The binder covered a largely hydrophobic surface of a GTA-gp10 family protein from Bacillaceae, formed by several helices and the loops beside them. It was a 90-residue helical minibinder, and its second helix made most of the contacts.

Target sequence: MAKTANKERGESKLVLGEKEYTLRYDLNALVELEEKLGVPLSEMGKIQITIKNVRSMLWAGVIHQEPEITEREIGSYVDMENMEEVQTAITGAFSKVSTKN

Starting binder sequence: SIDEKLDKLEKAVEELEEVVEALKAAQGLEGAARDAAQAEANFRRFNIRIKVALIIYFLENAVDTEEQEERLEEIEEKLEEAEEEMDALN

Modelled complex:
Amino acid sequence: MAKTANKERGESKLVLGEKEYTLRYDLNALVELEEKLGVPLSEMGKIQITIKNVRSMLWAGVIHQEPEITEREIGSYVDMENMEEVQTAITGAFSKVSTKN
Amino acid sequence: SIDEKLDKLEKAVEELEEVVEALKAAQGLEGAARDAAQAEANFRRFNIRIKVALIIYFLENAVDTEEQEERLEEIEEKLEEAEEEMDALN
């Protein structure tokens, strides 16, 4: 597990496949996600969430670490066994983006 | 198991019903307090919707018996009712 847990800064860790990802929604991630969702992120609580949008959220959170990974590739690691961990990681990392609402 | 995932989906819908109650409580507030309560409730809604989307996606491909299919349909009906109620309160 993380040896430097006190260095966590609004990031969520998630193991997908055989690799550990750190989900982080920096400015580039938010720009990409806003384009994928078609709405400003300030209105996320009012939009319908599709499985495609969930995949896009996961993808956007990892591009800081793996800039060349595709939505299809990262999505291929999500299954019935780990979907709850995926949801928890996305919302945990995202909570810092939206805590001022 | 499929039944465990149905249980988890059912619990997620119960969590959305709690959001309905939070939005009702926000109706009793005014100004910035009301705005903050609505924003908090809607953020909870967003988080639960991610979970619901994932569970439903995998369950729709996994349910095997008529009983499981009927149970999924009943949960989805409650989900739809909660969503309609939340829309009316926003």
């Amino acid at each position: 597990m993380a040896k430097t847990a006190n260095k966590e800064r609004g990031e969520s860790k998630l193991v997908l496949g055989e690799k550990e990802y750190t989900l982080r929604y920096d400015l580039n991630a938010l720009v990409e996600l806003e384009e994928k969702l078609g709405v400003p992120l300030s209105e996320m609580g009012k939009i319908q969430i599709t499985i495609k949008n969930v995949r896009s959220m996961l993808w956007a959170g990892v591009i800081h670490q793996e800039p060349e990974i595709t939505e299809r590739e990262i999505g291929s690691y999500v299954d019935m066994e780990n979907m709850e961990e995926v949801q928890t990681a996305i919302t945990g990392a995202f909570s810092k983006v939206s805590t001022k609402n | 198991s499929i039944d465990e995932k149905l249980d988890k989906l059912e619990k997620a819908v119960e969590e959305l019903e709690e959001v309905v109650e939070a939005l009702k409580a926000a109706q009793g507030l005014e100004g910035a307090a009301r705005d903050a309560a609505q924003a908090e409730a809607n953020f909870r809604r967003f988080n639960i919707r991610i979970k619901v989307a994932l569970i439903i996606y995998f369950l729709e491909n996994a349910v095997d018996t008529e009983e499981q299919e009927e149970r999924l349909e009943e949960i989805e009906e409650k989900l739809e009712e909660a969503e309609e109620e939340m829309d009316a309160l926003n």

All structures and binding changes described here were computed, and none was checked by experiment. Mutated positions always belong to the binder.

## Candidate 1

Arg45 to Gln and Ile50 to Gly both altered helix 2. Arg45 only grazed target Gly45, while Ile50 sat against target Val54, Met57 and Gln87. The predicted effect on binding, judged against the starting design, was a large reduction, and the binder could not be placed reliably. Glycine removes a hydrophobic side chain and destabilizes helices, making it the likelier culprit, though the mutations were not separated.

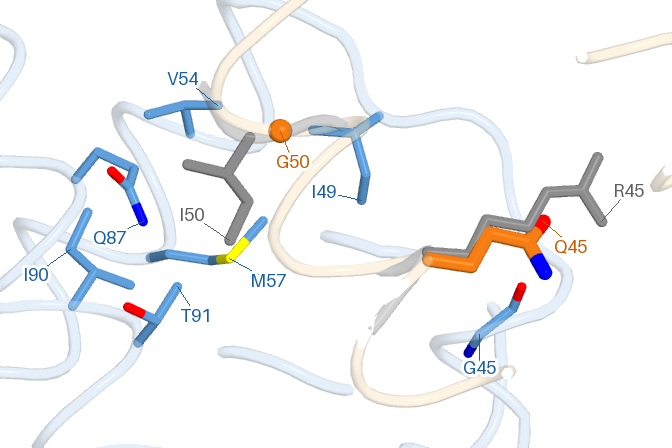
Ile50 to Gly and Arg45 to Gln laid onto the earlier pose near target Gly45, Val54, Met57 and Gln87, with old side chains gray, new ones orange and target residues blue. In every panel, a dashed line is a polar contact in that particular model; the text follows the consensus of the predictions, so the two can differ.

## Candidate 2

Lys51 to Ser and Ala62 to Thr changed helix 2 residues that rested on target Gln87 and Met80, respectively. This variant was expected to bind less avidly than the starting design. Both contacts became marginal, which may have outweighed a new one between binder Asn90 and target Lys46.

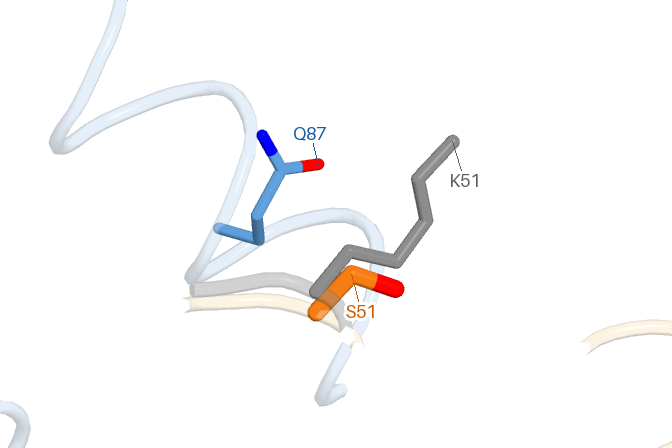
Lys51 to Ser beside target Gln87.

## Candidate 3

Arg49 to Gln replaced a helix 2 residue facing a target loop, where it hydrogen-bonded to the Ile47 backbone and lay against Ile47, Gln48 and Ile49. Carrying this mutation, the binder was predicted to attach more firmly, and it became the best design so far.

Glutamine kept the backbone hydrogen bond. In addition, binder Arg45 bonded to the backbone of target Lys46, while binder Glu83 touched target Gln48 and binder Asp87 hydrogen-bonded to it. The shorter side chain may have let the loop settle closer.

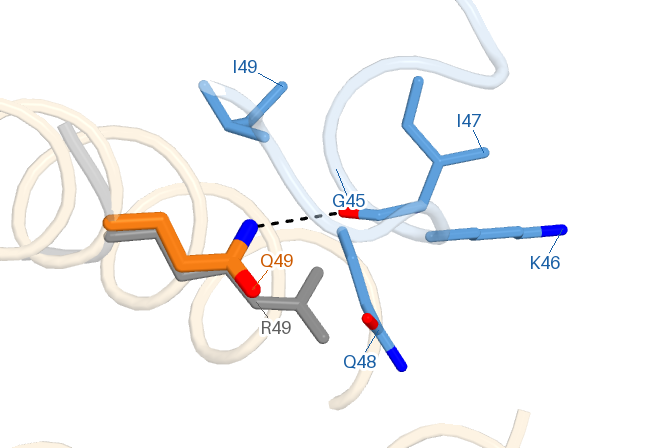
Arg49 to Gln along the target stretch from Gly45 to Ile49.

## Candidate 4

With Gln49 retained, Phe43 to Arg and Asn47 to Phe were added in helix 2. Phe43 had leaned on target Ser95, and Asn47 on target Thr91. The binder was, in relation to the best design so far, improved in modelled binding, and both mutations were carried forward.

Arg43 hydrogen-bonded to target Ser98, and Phe47 spread across target Thr91, Phe94 and Ser95. The pair probably suited this target helix by putting a polar group near a serine and an aromatic ring near another ring.

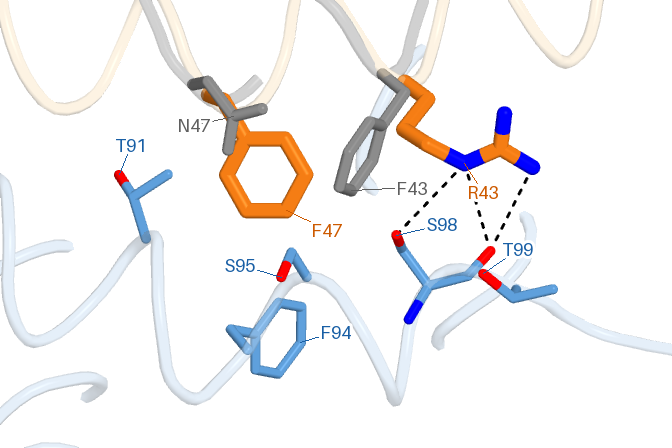
Asn47 to Phe and Phe43 to Arg against target Thr91, Phe94, Ser95 and Ser98.

## Candidate 5

Arg45 to Met was paired with its neighbor's mutation, Phe46 to Leu. Arg45 now only skimmed target Gly45 through Gln48, whereas Phe46 nestled among target Met44, Ile49, Met57 and Phe94. Compared with the best design so far, the pair was predicted to preserve affinity, and it was not adopted.

Leu46 kept all those partners except Met57, so a smaller hydrophobic residue appeared adequate. Binder Gln49 also gained a hydrogen bond to the target Ile49 backbone, and binder Met86 reached target Gln48.

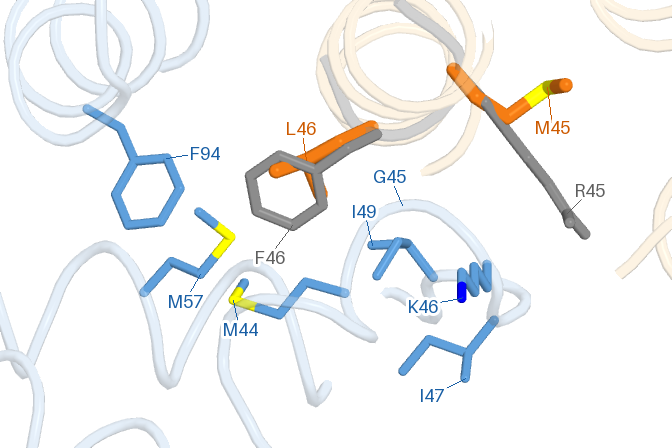
Phe46 to Leu and Arg45 to Met near target Met44, Gly45, Ile49, Met57 and Phe94.

## Candidate 6

Phe46 to Arg and Gln49 to Asp changed the residue in that hydrophobic cluster and the one bonded to the target Ile47 backbone. The computed effect, judged against the best design so far, was a large reduction in binding.

Each new residue touched only target Ile49, and other binder contacts with target Gly45 and Gln48 disappeared. Both mutations plausibly contributed, since a charge is costly among nonpolar side chains, and aspartate is shorter than glutamine and lacks its hydrogen-bond donor.

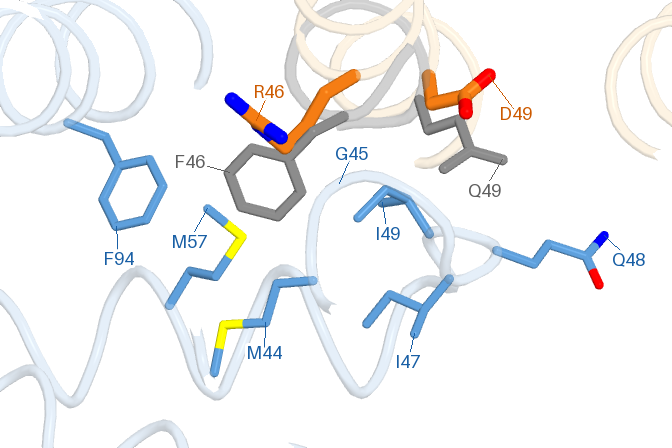
Phe46 to Arg and Gln49 to Asp near target Met44, Ile47, Gln48, Ile49 and Phe94.

## Candidate 7

Ala53 to Tyr and Phe58 to Tyr lay farther along helix 2. Ala53 brushed target Ile49, Thr50, Ile51 and Val54, and Phe58 pressed against target Val78, Asp79, Met80 and Met83. The variant was expected to bind far less avidly than the best design so far, and no dependable complex emerged. Tyrosine may have been too large for the space around Ala53, although the extra hydroxyl at position 58 could also have hurt.

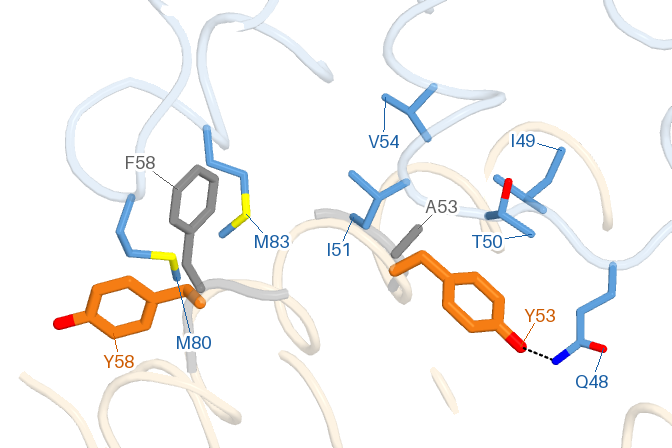
Phe58 to Tyr and Ala53 to Tyr with target Ile49, Thr50, Ile51, Val54, Met80 and Met83.

## Candidate 8

Asp35 to Glu lengthened a residue early in helix 2 that had no consistent contact with the target. Carrying it, the binder was predicted to attach about as firmly as the best design so far, and it was not kept. Glutamate found no steady partner either, which probably explained the result.

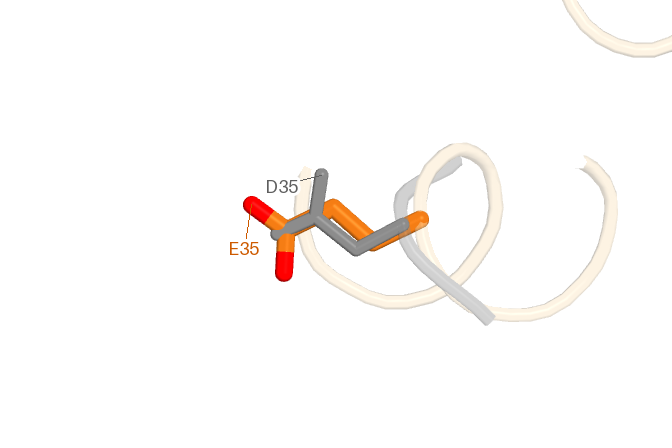
Asp35 to Glu, with no target residue near enough to draw.

## Candidate 9

Gln49 to Ile replaced the amide that bonded to the target Ile47 backbone and lay against target Gln48 and Ile49. In relation to the best design so far, the binder was severely impaired in computed binding.

Isoleucine retained only the contact with target Ile49. Binder Asp87 also lost its bond to target Gln48, and binder Asn90 left target Lys46. Hydrophobic contact apparently could not replace a hydrogen bond to this loop.

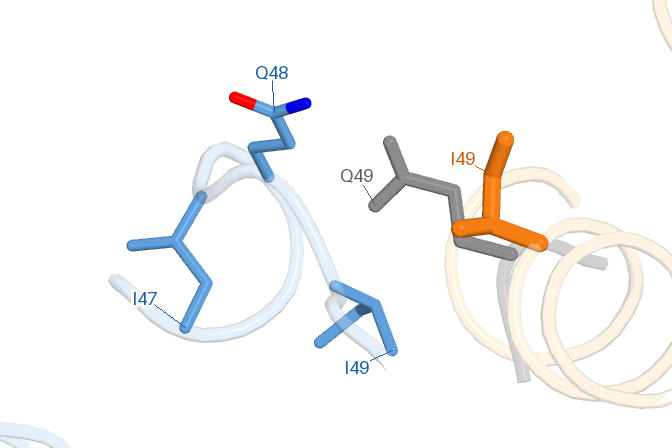
Gln49 to Ile beside target Ile47, Gln48 and Ile49.

## Candidate 10

Lys8 to His changed a helix 1 residue that formed a salt bridge with target Glu84. Compared with the best design so far, it was predicted to preserve affinity, and Lys8 stayed. Histidine hydrogen-bonded to the same glutamate, suggesting that another polar contact could stand in for the salt bridge.

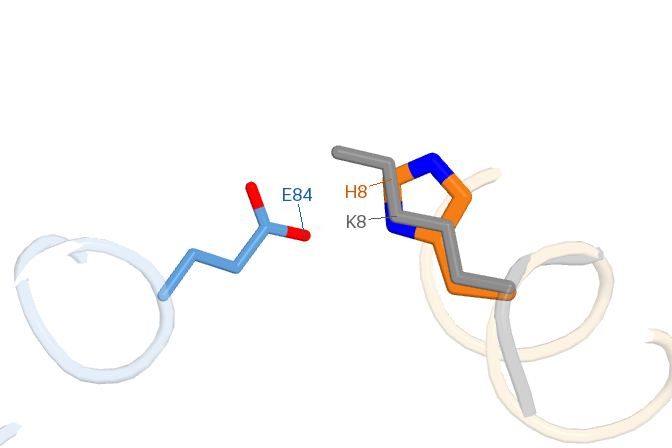
Lys8 to His facing target Glu84.

## Candidate 11

Lys8 to Arg came with Leu59 to Lys in helix 2. Lys8 had paired with target Glu84, and Leu59 lightly touched target Met80. The predicted effect on binding, judged against the best design so far, was a reduction.

Arg8 maintained the salt bridge, while Lys59 made no lasting target contact. Trading a nonpolar residue for a charge near the methionine was the likelier cause, though it was not tested alone.

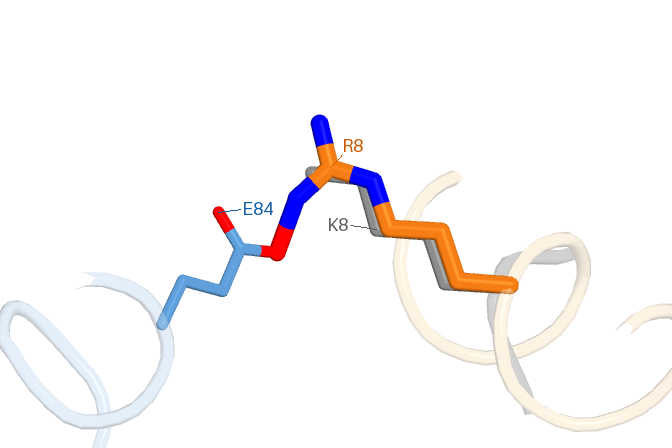
Lys8 to Arg facing target Glu84.

## Candidate 12

Gln49 to Asn shortened by one methylene the side chain bonded to the target Ile47 backbone. The variant was expected to bind less avidly than the best design so far. Asparagine touched only target Ile49, and both the backbone bond and the one from binder Asp87 to target Gln48 were gone. The amide apparently needed glutamine's reach.

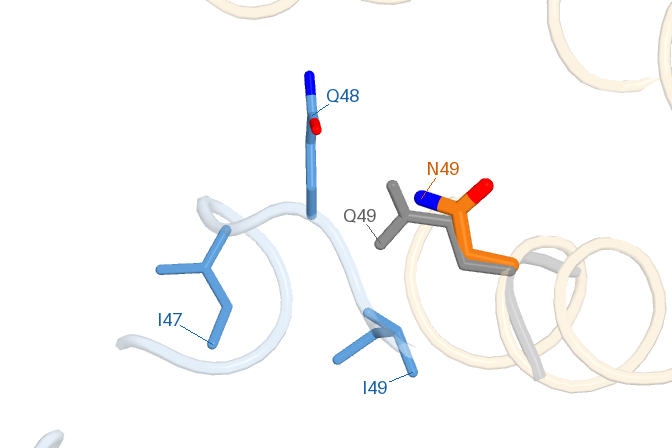
Gln49 to Asn beside target Ile47, Gln48 and Ile49.

## Candidate 13

Phe47 to Tyr was combined with Lys51 to Ser. Phe47 had covered target Thr91, Phe94 and Ser95, and Lys51 rested on target Gln87. Carrying both, the binder was predicted to attach about as firmly as the best design so far, and neither was kept.

Tyr47 preserved the ring contacts and added hydrogen bonds to the target's Ser95 backbone and Ser98, while Ser51 still met target Gln87. The new bonds may merely have replaced bonds to water, or offset a cost from Ser51.

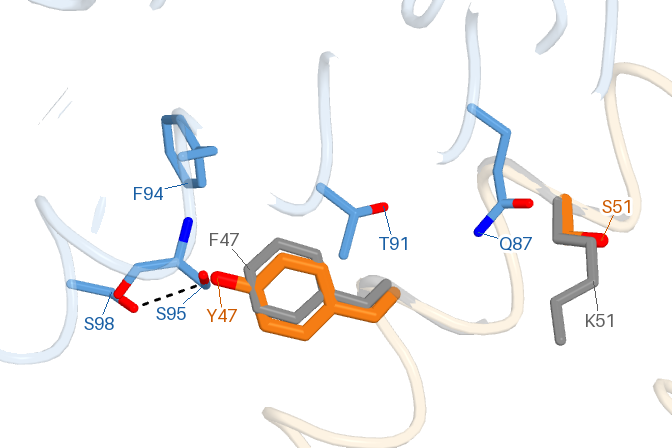
Phe47 to Tyr and Lys51 to Ser along target Gln87, Thr91, Phe94, Ser95 and Ser98.

## Candidate 14

Phe47 to Tyr was next paired with Ala53 to Phe. Phe47 lay on target Thr91, Phe94 and Ser95, and Ala53 just reached target Ile49 through Ile51 and Val54. In relation to the best design so far, the binder was greatly impaired in modelled binding, and its placement was uncertain. Since Tyr47 had been tolerated in candidate 13, crowding at position 53 was the probable cause.

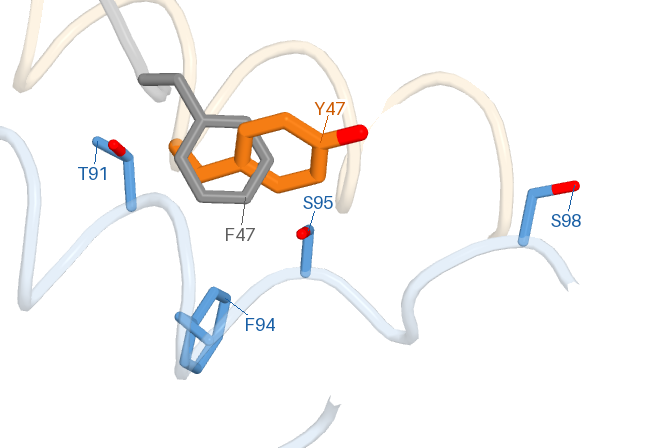
Phe47 to Tyr near target Thr91, Phe94, Ser95 and Ser98.

## Candidate 15

Phe46 to Leu was joined by Ile55 to Tyr, also in helix 2. Phe46 had contacted target Met44, Ile49, Met57 and Phe94, and Ile55 target Met83. Compared with the best design so far, the pair was predicted to enhance affinity, and both were kept.

Leu46 again gave up only target Met57, and Tyr55 stayed on target Met83, so the contacts alone did not explain the gain. Aromatic rings pack well against methionine, and the neutral result of candidate 5 pointed toward Tyr55, but neither mutation was isolated.

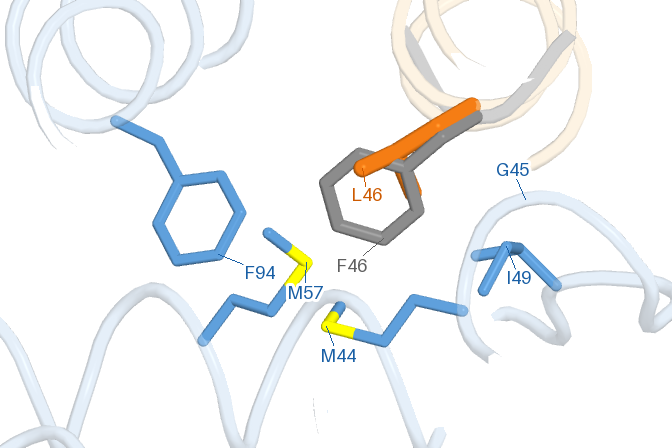
Phe46 to Leu among target Met44, Ile49, Met57 and Phe94.

## Candidate 16

Phe47 to Leu and Phe58 to Ile exchanged rings for aliphatic side chains. The first ring had covered target Thr91, Phe94 and Ser95, and the second target Val78, Asp79, Met80 and Met83. The predicted effect, judged against the best design so far, was a large reduction in binding.

Leu47 no longer reached target Phe94, and Ile58 lost target Val78 and Asp79. Binder Ile50 picked up target Thr91, but binder Arg43 and Ala62 parted from target Ser98 and Met80, respectively. The smaller side chains probably failed to fill one or both sites.

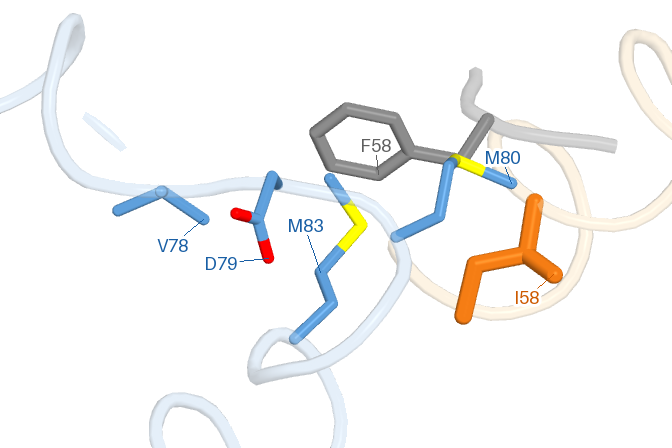
Phe58 to Ile against target Val78, Asp79, Met80 and Met83.

## The best design overall

Candidate 15 ranked highest, with predicted binding far better than the start and a confidently modelled interface. It carried Phe43 to Arg, Phe46 to Leu, Asn47 to Phe, Arg49 to Gln and Ile55 to Tyr.

Final binder sequence: SIDEKLDKLEKAVEELEEVVEALKAAQGLEGAARDAAQAEANRRRLFIQIKVALYIYFLENAVDTEEQEERLEEIEEKLEEAEEEMDALN

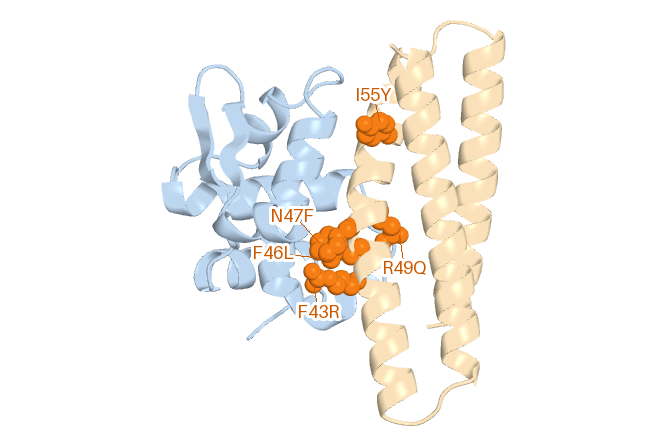
The whole final complex, with the target pale blue, the binder pale orange and side chains that differ from the start as orange spheres.

The predictions favored a hydrophobic face on binder helix 2: Leu or Phe at position 46 for target Met44, Ile49 and Phe94, and Ile50 for target Val54 and Met57. Aromatic rings suited position 47 by target Phe94, position 58 by target Val78 through Met80, and possibly position 55 by target Met83. Binder Leu54 and Tyr57 both met target Ile51 but were never varied.

Among polar contacts, the clearest preference was for Gln49, long enough to hydrogen-bond to the target Ile47 backbone yet smaller than arginine. Arg43 supplied a partner for target Ser98, and either Lys or His at position 8 served target Glu84.

The predictions argued against Ile or Asn at binder position 49. With less certainty, because these mutations came in pairs, they also disfavored charges at positions 46 and 59, Asp at 49, Gly at 50, a bulky ring in place of Ala53, and removing the rings at 47 and 58 together.